Side-chain replacements in an antibody Fv against a FixJ family response regulator

The target was a FixJ family two-component response regulator, or possibly one domain of it.

Target sequence: MTENSTGDVLALIPYDMQRSMRYLVNAVVGVLTICDNADDFAQHSRQKIYAVALIPASLPTQEWWTLWGLLSTMEPQPSILVYTLSSDFPMWSAVLEAGGFDVLVAPFTEVNLRTAVESATNYFYQRLTY

Starting Fv, with each chain numbered sequentially: VH: QVQLQQSGTELKKPGASVKISCKATGYIFAMFYIEWIKQRPGHGLEWIGEIYPYNGYANYNENFKGKATFTANTSSNTVYMQLSSLTSEDSAVYYCARKGGPNVLKYWGQGTLVTVSA VL: DIVMTQSQKFMSTSVGDRVSVTCKASQNIYRYLAWYQEKPGQSPKTLIYSATTRDSGVPDRFTGSASGTDFTLTITNVQSEDLAEYFCQQTLSRRLTFGGGTKLEIK

Predicted starting complex, target first:
């Protein structure tokens, strides 16, 4: 369940987010780096190329804007998946307009996470091939 | 609907400076870098640089360091580019633009003509 | 720097014709290429991104293709409103670079 279904994923899953989210992501993603905060995310983002960035919608405002600015500078830019516990994510359309790949709304299942990550991975690598 | 409205035509003498504005409407201003592009007839388009309005971080094309300076005013949803020590080589149309997905310049200002002559 | 070259500076065609605008990158840019249309008196408008994907609202007579570092914008059934300058741009690097442009004249 590695190179053929998902690429390298850099995920920000704050420690106080559910253990279930960390468990689900580990179950569906073959090559995964999990970060607890935006600073840790920034550090890892500079170390290698990632196909998918998985980030939460619910961060403090300053942290979210700083993270979003960072994502815009990654080269090549990963496919960006934003996940939210709320069906009422006011920035959903802005995320997609800014080049985000998709917004994933709870409840999260192994199936919907796998589908989203695989689709995001395929989108990233399609831009690398003819 | 996203709009980028630039300030008007500028006529300047060599050695002067000019400040071009780009007012953004229709989207979350702080969320997107604003790109600056120079267009001279026969020379095509050149990327000058970009600014992230949330925190004012600017990334300049090396060829324009010292020439161009970007600032942002988040209360007015406006970014600025100042060009210093103007020469005839600075005569051009200047665009502000915003990236859309995936990493393309989707929205463009109407352009600002700067003419530098003695 | 990634140099983008449009070798044809001018092209002339007629309504109903098929025309192809070419662009070459100095290195592999994969599918990170966009095409823009700049009509007289108007600012540039995105036509194609990711080498082959039309932006929303762009007629299907505009088609992008790629082979290695050679990229092509093909316009079929050319219309009088297609009078414009066409630019390619690589989107791989933050340091954006553009082709020199191709002016399309329509008789």
């Amino acid at each position: 369940m590695t190179e053929n279904s998902t690429g390298d994923v850099l995920a920000l899953i704050p420690y106080d987010m559910q253990r279930s989210m960390r468990y689900l992501v580990n179950a569906v993603v073959g090559v995964l780096t999990i970060c607890d905060n935006a600073d840790d995310f920034a550090q890892h983002s500079r170390q290698k190329i990632y196909a998918v960035a998985l980030i939460p919608a619910s961060l403090p405002t300053q942290e979210w804007w700083t993270l979003w600015g960072l994502l815009s500078t990654m080269e090549p830019q990963p496919s960006i998946l934003v996940y939210t516990l709320s069906s009422d994510f006011p920035m959903w359309s802005a995320v997609l307009e800014a080049g985000g790949f998709d917004v994933l709304v709870a409840p999260f299942t192994e199936v919907n996470l796998r589908t989203a990550v695989e689709s995001a991975t395929n989108y990233f690598y399609q831009r690398l091939t003819y | 609907q996203v709009q980028l409205q630039q300030s008007g035509t500028e006529l300047k003498k060599p050695g002067a400076s000019v400040k071009i504005s780009c007012k953004a409407t229709g989207y979350i201003f702080a969320m997107f870098y604003i790109e600056w592009i120079k267009q001279r007839p026969g020379h095509g388009l050149e990327w000058i640089g970009e600014i992230y309005p949330y925190n004012g971080y600017a990334n300049y094309n090396e060829n324009f360091k010292g020439k161009a300076t970007f600032t942002a005013n988040t209360s007015s949803n406006t970014v600025y580019m100042q060009l210093s020590s103007l020469t005839s080589e600075d005569s051009a149309v200047y665009y502000c633009a915003r990236k859309g997905g995936p990493n393309v310049l989707k929205y463009w200002g109407q352009g600002t003509l700067v003419t530098v002559s003695a | 720097d990634i140099v983008m070259t449009q070798s044809q500076k001018f092209m002339s065609t007629s309504v109903g014709d098929r025309v192809s605008v070419t662009c070459k990158a100095s290195q592999n840019i994969y599918r990170y290429l966009a095409w823009y249309q700049e009509k007289p008196g108007q600012s540039p408008k995105t036509l194609i991104y990711s080498a082959t994907t039309r932006d929303s609202g762009v007629p299907d007579r505009f088609t992008g293709s790629a082979s290695g570092t050679d990229f092509t914008l093909t316009i079929t059934n050319v219309q009088s409103e297609d009078l414009a300058e066409y630019f390619c741009q690589q989107t791989l690097s933050r340091r954006l670079t553009f082709g020199g442009g191709t002016k399309l004249e329509i008789k």

All structures and binding outcomes here were computed from predicted interfaces, not measured.

The first design, heavy p.Gly100Asn, was predicted to bind far more tightly than the starting Fv. In CDR-H3, the glycine had only grazed target Glu97, whereas asparagine hydrogen-bonded to that residue's backbone. Neighboring heavy Gly101 also gained a backbone hydrogen bond with target Ala98, so the polar side chain may have helped seat the loop. This design became the incumbent.

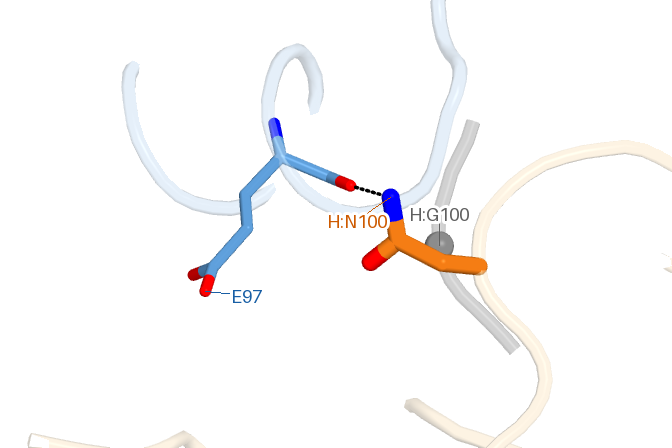
Heavy p.Gly100Asn beside target Glu97, with the old side chain gray, the new one orange and target residues blue. In every panel, a dashed line is a polar contact in that particular model; a bond that most other predictions lack is treated as absent in the text.

Heavy p.Tyr33Phe and light p.Ser93Thr together ranked better and were both kept. Without its hydroxyl, heavy residue 33 in CDR-H1 lost a hydrogen bond to the backbone of target Gly69 but still lay against target Ser72. Light residue 93 in CDR-L3 traded a faint contact with target Glu75 for one with target Arg127. The Fv shifted, bringing heavy Tyr52 and Tyr57 onto target Thr73, and this new seating may have outweighed the lost bond.

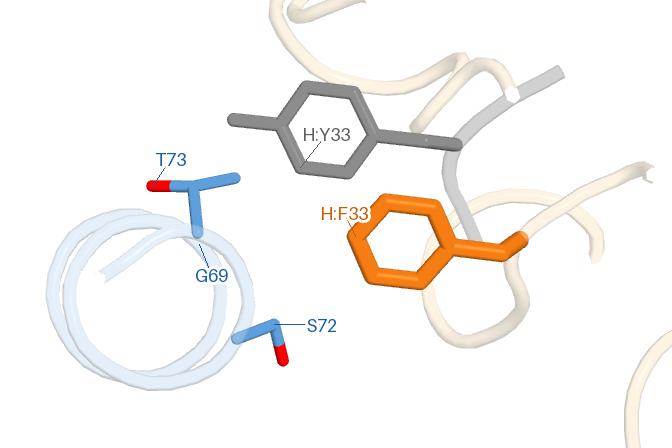
Heavy p.Tyr33Phe with target Gly69, Ser72 and Thr73.

Combining heavy p.Phe33Ser, light p.Gln27Trp and light p.Tyr30Ser was computed to be unfavorable, leaving the incumbent in place. Heavy Ser33 no longer held contact with target Ser72, and light Ser30 in CDR-L1 hardly reached target Gln126, where the tyrosine had rested. Light Trp27 met target Thr129 instead of Tyr130. Shrinking two aromatic residues probably cost useful packing.

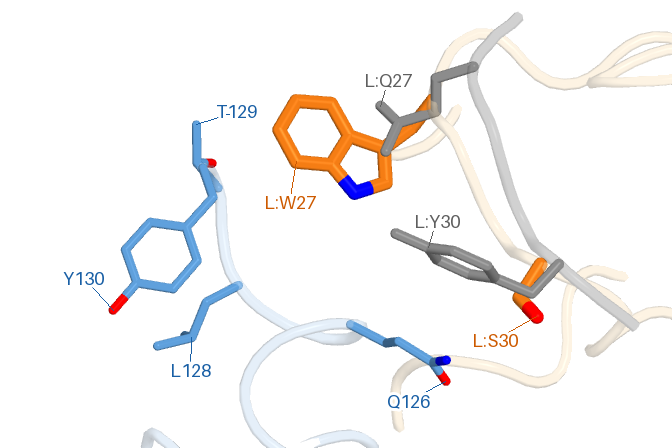
Light p.Gln27Trp and p.Tyr30Ser with target Gln126, Leu128, Thr129 and Tyr130.

A design with heavy p.Asn100Gly, heavy p.Gly101Ala and light p.Tyr30Arg ranked worse and was dropped. Light Arg30 preserved the contact with target Gln126, and heavy residue 100 only brushed target Glu97 before and after. Heavy Ala101, however, lost the glycine's backbone hydrogen bond with target Glu97. Even a methyl group can restrict a loop's backbone, although undoing the earlier asparagine gain may also have mattered.

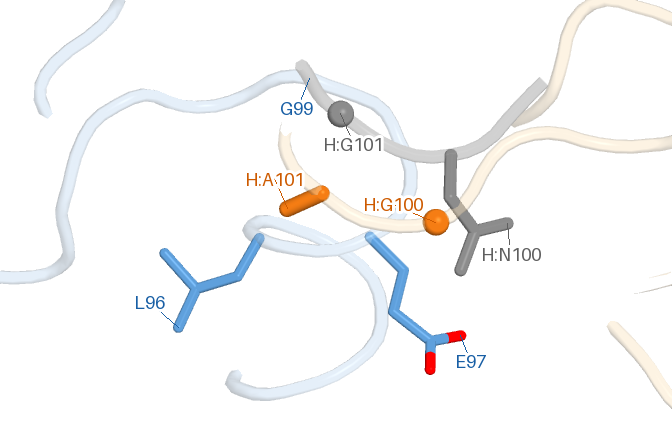
Heavy p.Gly101Ala and p.Asn100Gly with target Leu96, Glu97 and Gly99.

With heavy p.Asn55Asp and light p.Arg94His, the Fv was predicted to bind far more weakly, and neither was kept. Light Arg94 in CDR-L3 had formed a salt bridge with target Glu75 and hydrogen bonds to the backbone of target Ser72 and Met74. Histidine, shorter and mostly uncharged, still met that glutamate but lost all these interactions. Heavy Asp55 in CDR-H2 gave up only faint contacts, and the pose moved. Losing the arginine seemed the likelier cause.

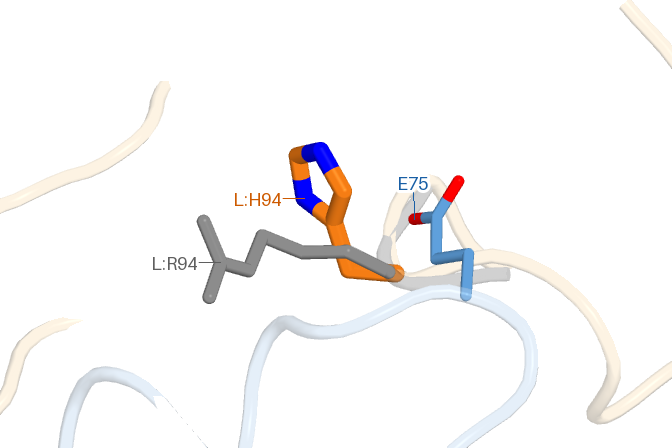
Light p.Arg94His at target Glu75, with the old binder laid onto the new pose.

Heavy p.Tyr54Trp, light p.Thr91Ile and light p.Leu92Ser ranked worse as a set, so the incumbent stayed. In CDR-H2, the tryptophan kept the tyrosine's contact with target Trp65, reached target Gln62 and hydrogen-bonded to target Thr66. But light Ser92 lost most of the leucine's packing against target Gln126 and Arg127, and heavy Met31 lost its backbone hydrogen bond to target Trp68. Light residue 91 made no lasting contact in either form. Gains at one position were apparently offset elsewhere.

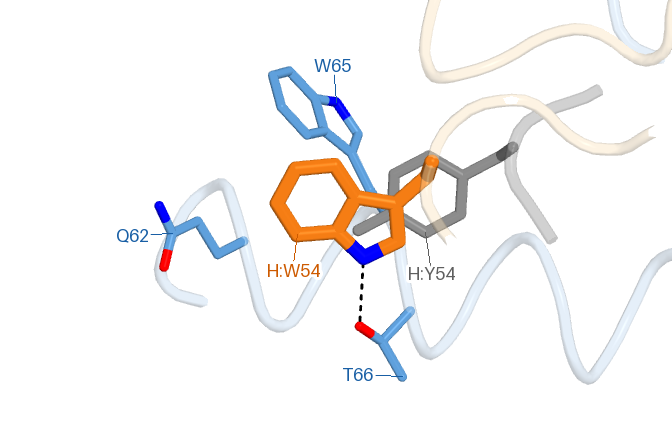
Heavy p.Tyr54Trp with target Gln62, Trp65 and Thr66.

The pairing of light p.Leu92Asp with light p.Arg94Asn was computed to be strongly unfavorable and was discarded. Light Asp92 let go of target Gln126 and Arg127. Light Asn94 hydrogen-bonded to target Glu75 and the backbone of target Thr73, but a neutral amide could not supply the salt bridge. As with histidine, the Fv shifted and heavy Tyr52 and Tyr57 left target Thr73, suggesting that the arginine helped hold the whole pose.

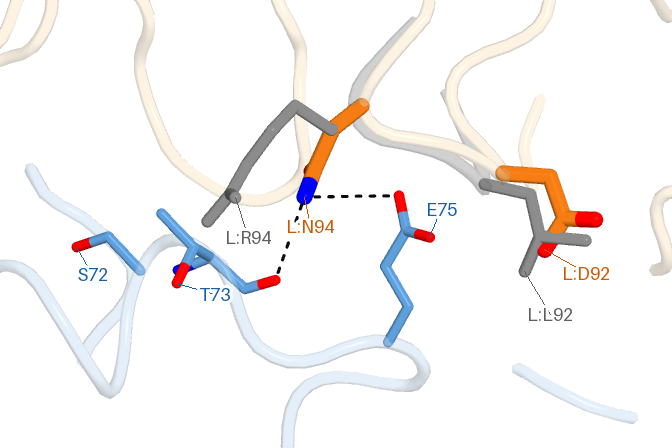
Light p.Arg94Asn and p.Leu92Asp near target Ser72, Thr73 and Glu75, with the old binder laid onto the new pose.

A design carrying heavy p.Phe32Leu and heavy p.Tyr52Phe ranked far worse and was set aside. In CDR-H1, heavy Phe32 had covered target Glu97 and Ala98, while leucine reached only the alanine. Adjacent heavy Met31 lost its packing against target Met91, Ala94 and Val95. In CDR-H2, heavy Phe52 retained target Gly69 and Ser72 but lost Thr73. The loosened hydrophobic patch was a plausible cause.

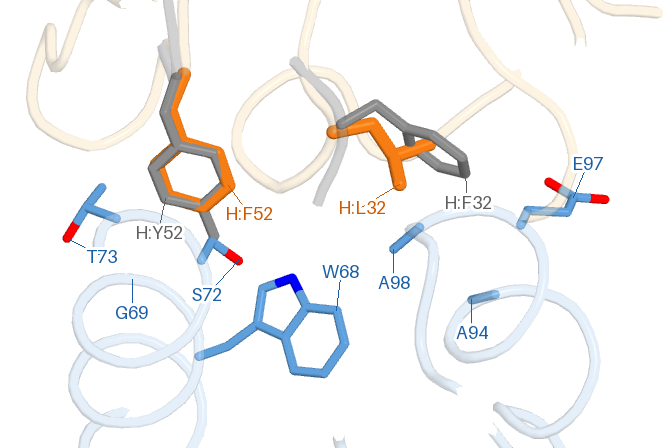
Heavy p.Tyr52Phe and p.Phe32Leu with target Trp68, Gly69, Ser72, Thr73, Ala94, Glu97 and Ala98.

Heavy p.Tyr52Phe, heavy p.Gly56Asp and light p.Arg31Asn gave an Fv predicted to bind more tightly, which became the incumbent. This time heavy Phe52 kept the tyrosine's contacts with target Gly69, Ser72 and Thr73 and added target Trp68. The other two positions had no stable target contact before or after, though indirect effects remained possible. Since heavy Phe52 was acceptable here, the preceding loss more likely came from heavy Leu32.

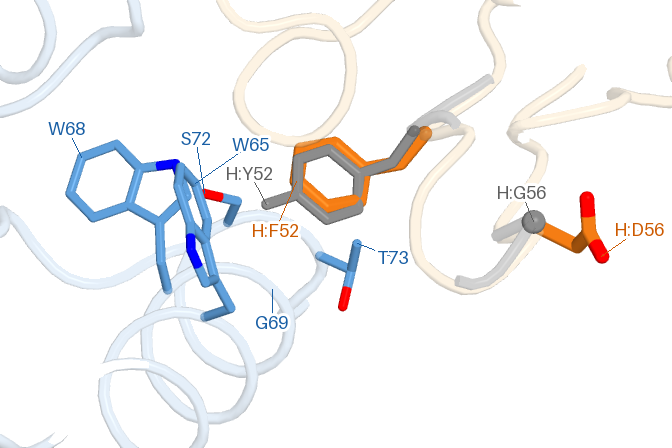
Heavy p.Tyr52Phe and p.Gly56Asp with target Trp65, Trp68, Gly69, Ser72 and Thr73.

Introducing heavy p.Phe32Tyr, heavy p.Phe33Tyr and light p.Thr93Ser was computed to be highly unfavorable, and the incumbent stood. The Fv could not be placed reliably, so its new contacts were unknown. Heavy Phe33 had rested on target Ser72 and Thr73, and light Thr93 had skimmed target Arg127 and Thr129, but both replacements restored previously tolerated residues. Suspicion therefore fell on heavy Tyr32, whose hydroxyl may not have fitted against target Glu97 and Ala98.

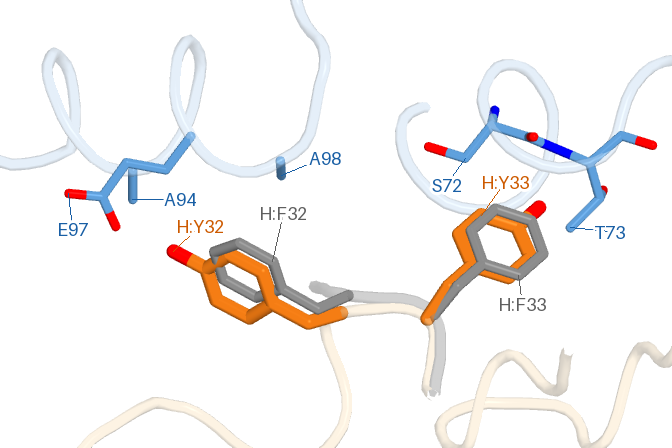
Heavy p.Phe32Tyr and p.Phe33Tyr, laid onto the earlier pose, with target Ser72, Thr73, Ala94, Glu97 and Ala98.

Heavy p.Asn100Asp with light p.Thr93Pro ranked far worse and was not adopted. Heavy Asn100 had been lying against target Glu97, whereas aspartate scarcely reached it, perhaps because like charges repel. Light Pro93 lost the threonine's faint contacts and may have constrained the backbone beside light Arg94. Either could have driven the accompanying shift in pose.

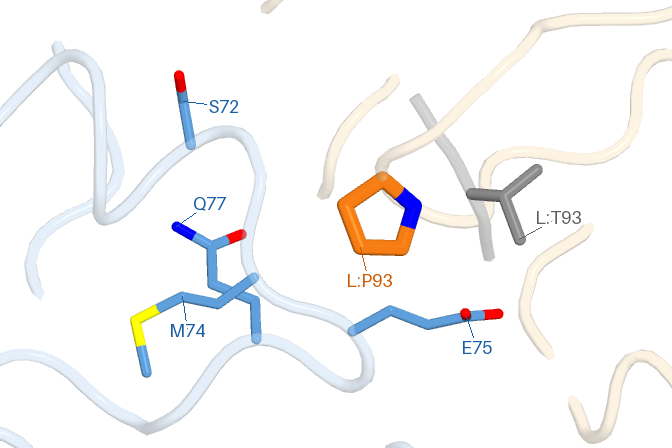
Light p.Thr93Pro near target Ser72, Met74, Glu75 and Gln77, with the old binder laid onto the new pose.

An Fv bearing heavy p.Asn55Thr, p.Arg98Asn and p.Gly101Asn was predicted to bind much more weakly and was rejected. No dependable pose emerged. Heavy Asn55 had only skirted target Gly69 and Thr73, but the two CDR-H3 residues had gripped target Glu97, heavy Arg98 by a salt bridge and heavy Gly101 by a backbone hydrogen bond. Removing the charge while stiffening the loop probably undid that grip.

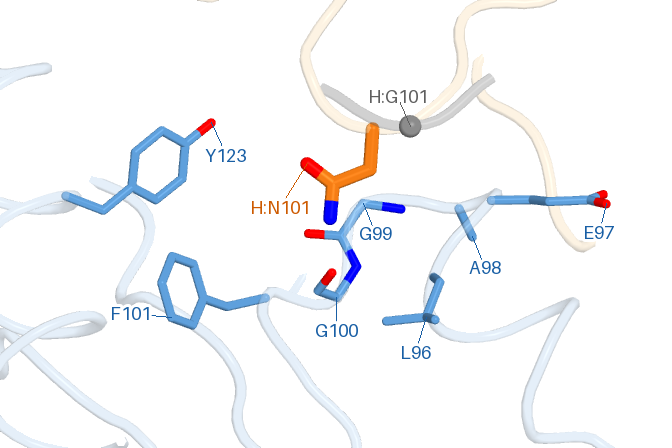
Heavy p.Gly101Asn, laid onto the earlier pose, with target Leu96 through Phe101 and Tyr123.

Heavy p.Phe32Glu plus heavy p.Asn59Asp ranked far below the incumbent, which remained. Again the model gave no trustworthy placement. Heavy Phe32 had packed against target Glu97 and Ala98, and heavy Asn59 in CDR-H2 had lightly contacted target Glu75. Each replacement thus put a negative charge where a target glutamate had been close, and repulsion may have compounded the loss of the ring.

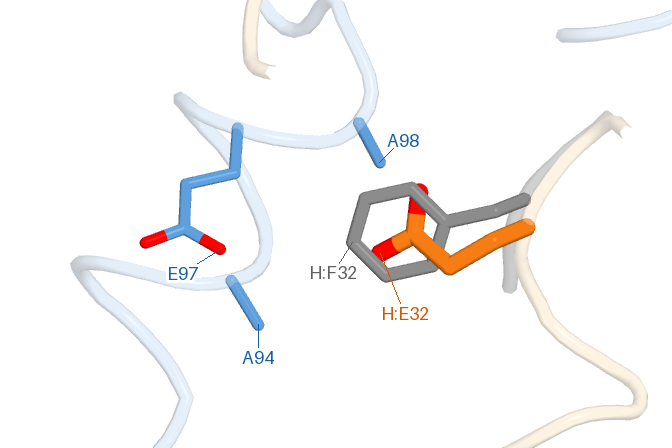
Heavy p.Phe32Glu, laid onto the earlier pose, with target Ala94, Glu97 and Ala98.

Together, heavy p.Ala30Ile and heavy p.Tyr54Asn were computed to be favorable and yielded a new incumbent. In CDR-H1, isoleucine packed against target Trp65, which alanine had hardly reached. Heavy Asn54 exchanged the tyrosine's packing on that tryptophan for a hydrogen bond to its backbone. The pair seemed complementary, one supplying nonpolar surface and the other a polar bond, but neither was tested alone.

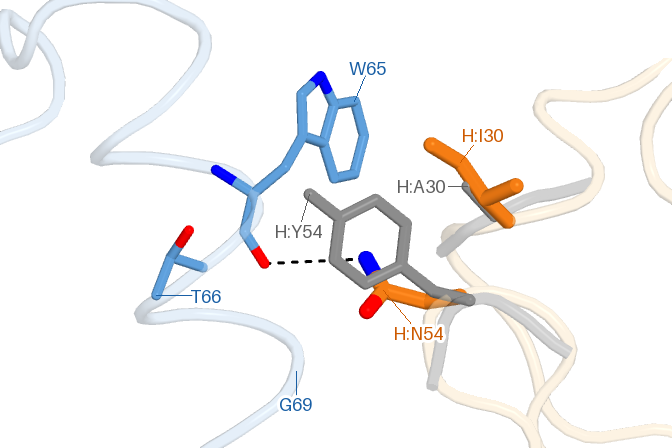
Heavy p.Tyr54Asn and p.Ala30Ile with target Trp65, Thr66 and Gly69.

Heavy p.Asn100Arg and light p.Leu92Gln left predicted binding about the same and were not carried forward. The arginine lay against target Glu97 as asparagine had, without forming a salt bridge. Light Gln92 replaced packing on target Gln126 and Arg127 with a hydrogen bond to the backbone of the former. Heavy Pro102 gained contact with target Tyr123, but the exchanges apparently balanced out.

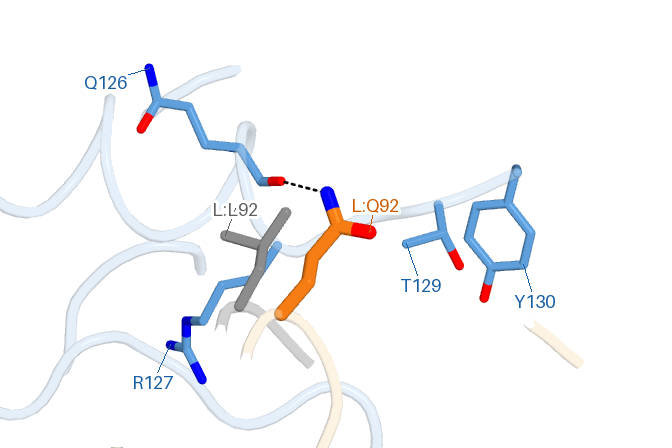
Light p.Leu92Gln with target Gln126, Arg127, Thr129 and Tyr130.

A design with heavy p.Tyr57Arg, light p.Tyr32Trp and light p.Leu92Ala ranked about level with the incumbent and did not displace it. In CDR-L1, the larger ring extended from target Tyr123 to Gln126, Arg127 and Tyr130. Light Ala92 gave up the leucine's packing but met target Tyr130 and made a backbone hydrogen bond to target Arg127. In CDR-H2, heavy Arg57 stayed on target Thr73 but lost the tyrosine's hydrogen bond to target Glu75, which may have cancelled the light-chain gains.

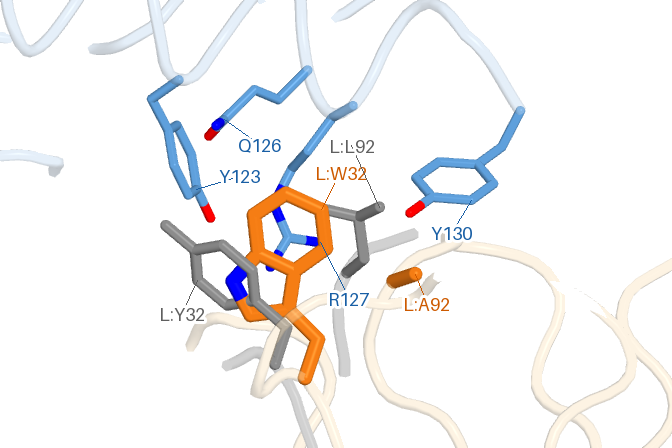
Light p.Tyr32Trp and p.Leu92Ala with target Tyr123, Gln126, Arg127 and Tyr130.

The best design overall carried heavy p.Ala30Ile, p.Tyr33Phe, p.Tyr52Phe, p.Tyr54Asn, p.Gly56Asp and p.Gly100Asn, with light p.Arg31Asn and p.Ser93Thr. It was predicted to bind far more tightly than the starting Fv, with a confidently modelled interface.

Final Fv: VH: QVQLQQSGTELKKPGASVKISCKATGYIFIMFFIEWIKQRPGHGLEWIGEIFPNNDYANYNENFKGKATFTANTSSNTVYMQLSSLTSEDSAVYYCARKNGPNVLKYWGQGTLVTVSA VL: DIVMTQSQKFMSTSVGDRVSVTCKASQNIYNYLAWYQEKPGQSPKTLIYSATTRDSGVPDRFTGSASGTDFTLTITNVQSEDLAEYFCQQTLTRRLTFGGGTKLEIK

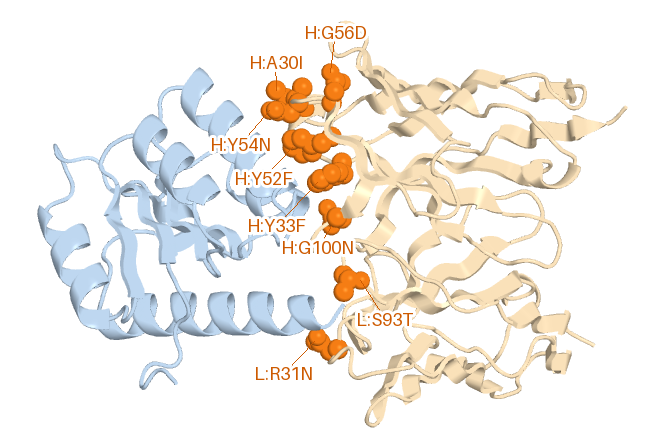
The whole final complex, with the target pale blue, the binder pale orange and side chains that differ from the start as orange spheres.

The predictions favored a nonpolar heavy-chain surface against the target's helices: Ile28 and Ile30 on target Trp65, Met31 in the patch around target Trp68 and Val95, Phe32 over target Glu97 and Ala98, and Phe33 and Phe52 along the target's Gly69 to Thr73 stretch. A small polar residue at heavy 54 suited the backbone of target Trp65 when accompanied by heavy Ile30.

They also favored an arginine for each of two target glutamates, heavy Arg98 for Glu97 and light Arg94 for Glu75, supported by heavy Asn100, Gly101 and Tyr57. Only heavy Asn100 was shown to help on its own. The light-chain contacts with target Tyr123 through Tyr130 appeared more adaptable, accepting leucine, glutamine or alanine at light 92 in the combinations tried.

The changes to avoid, judged from designs with several replacements each, were losing either arginine, replacing heavy Phe32 or Gly101, shrinking heavy Phe33 and light Tyr30 to serine, and placing acidic side chains beside the two target glutamates.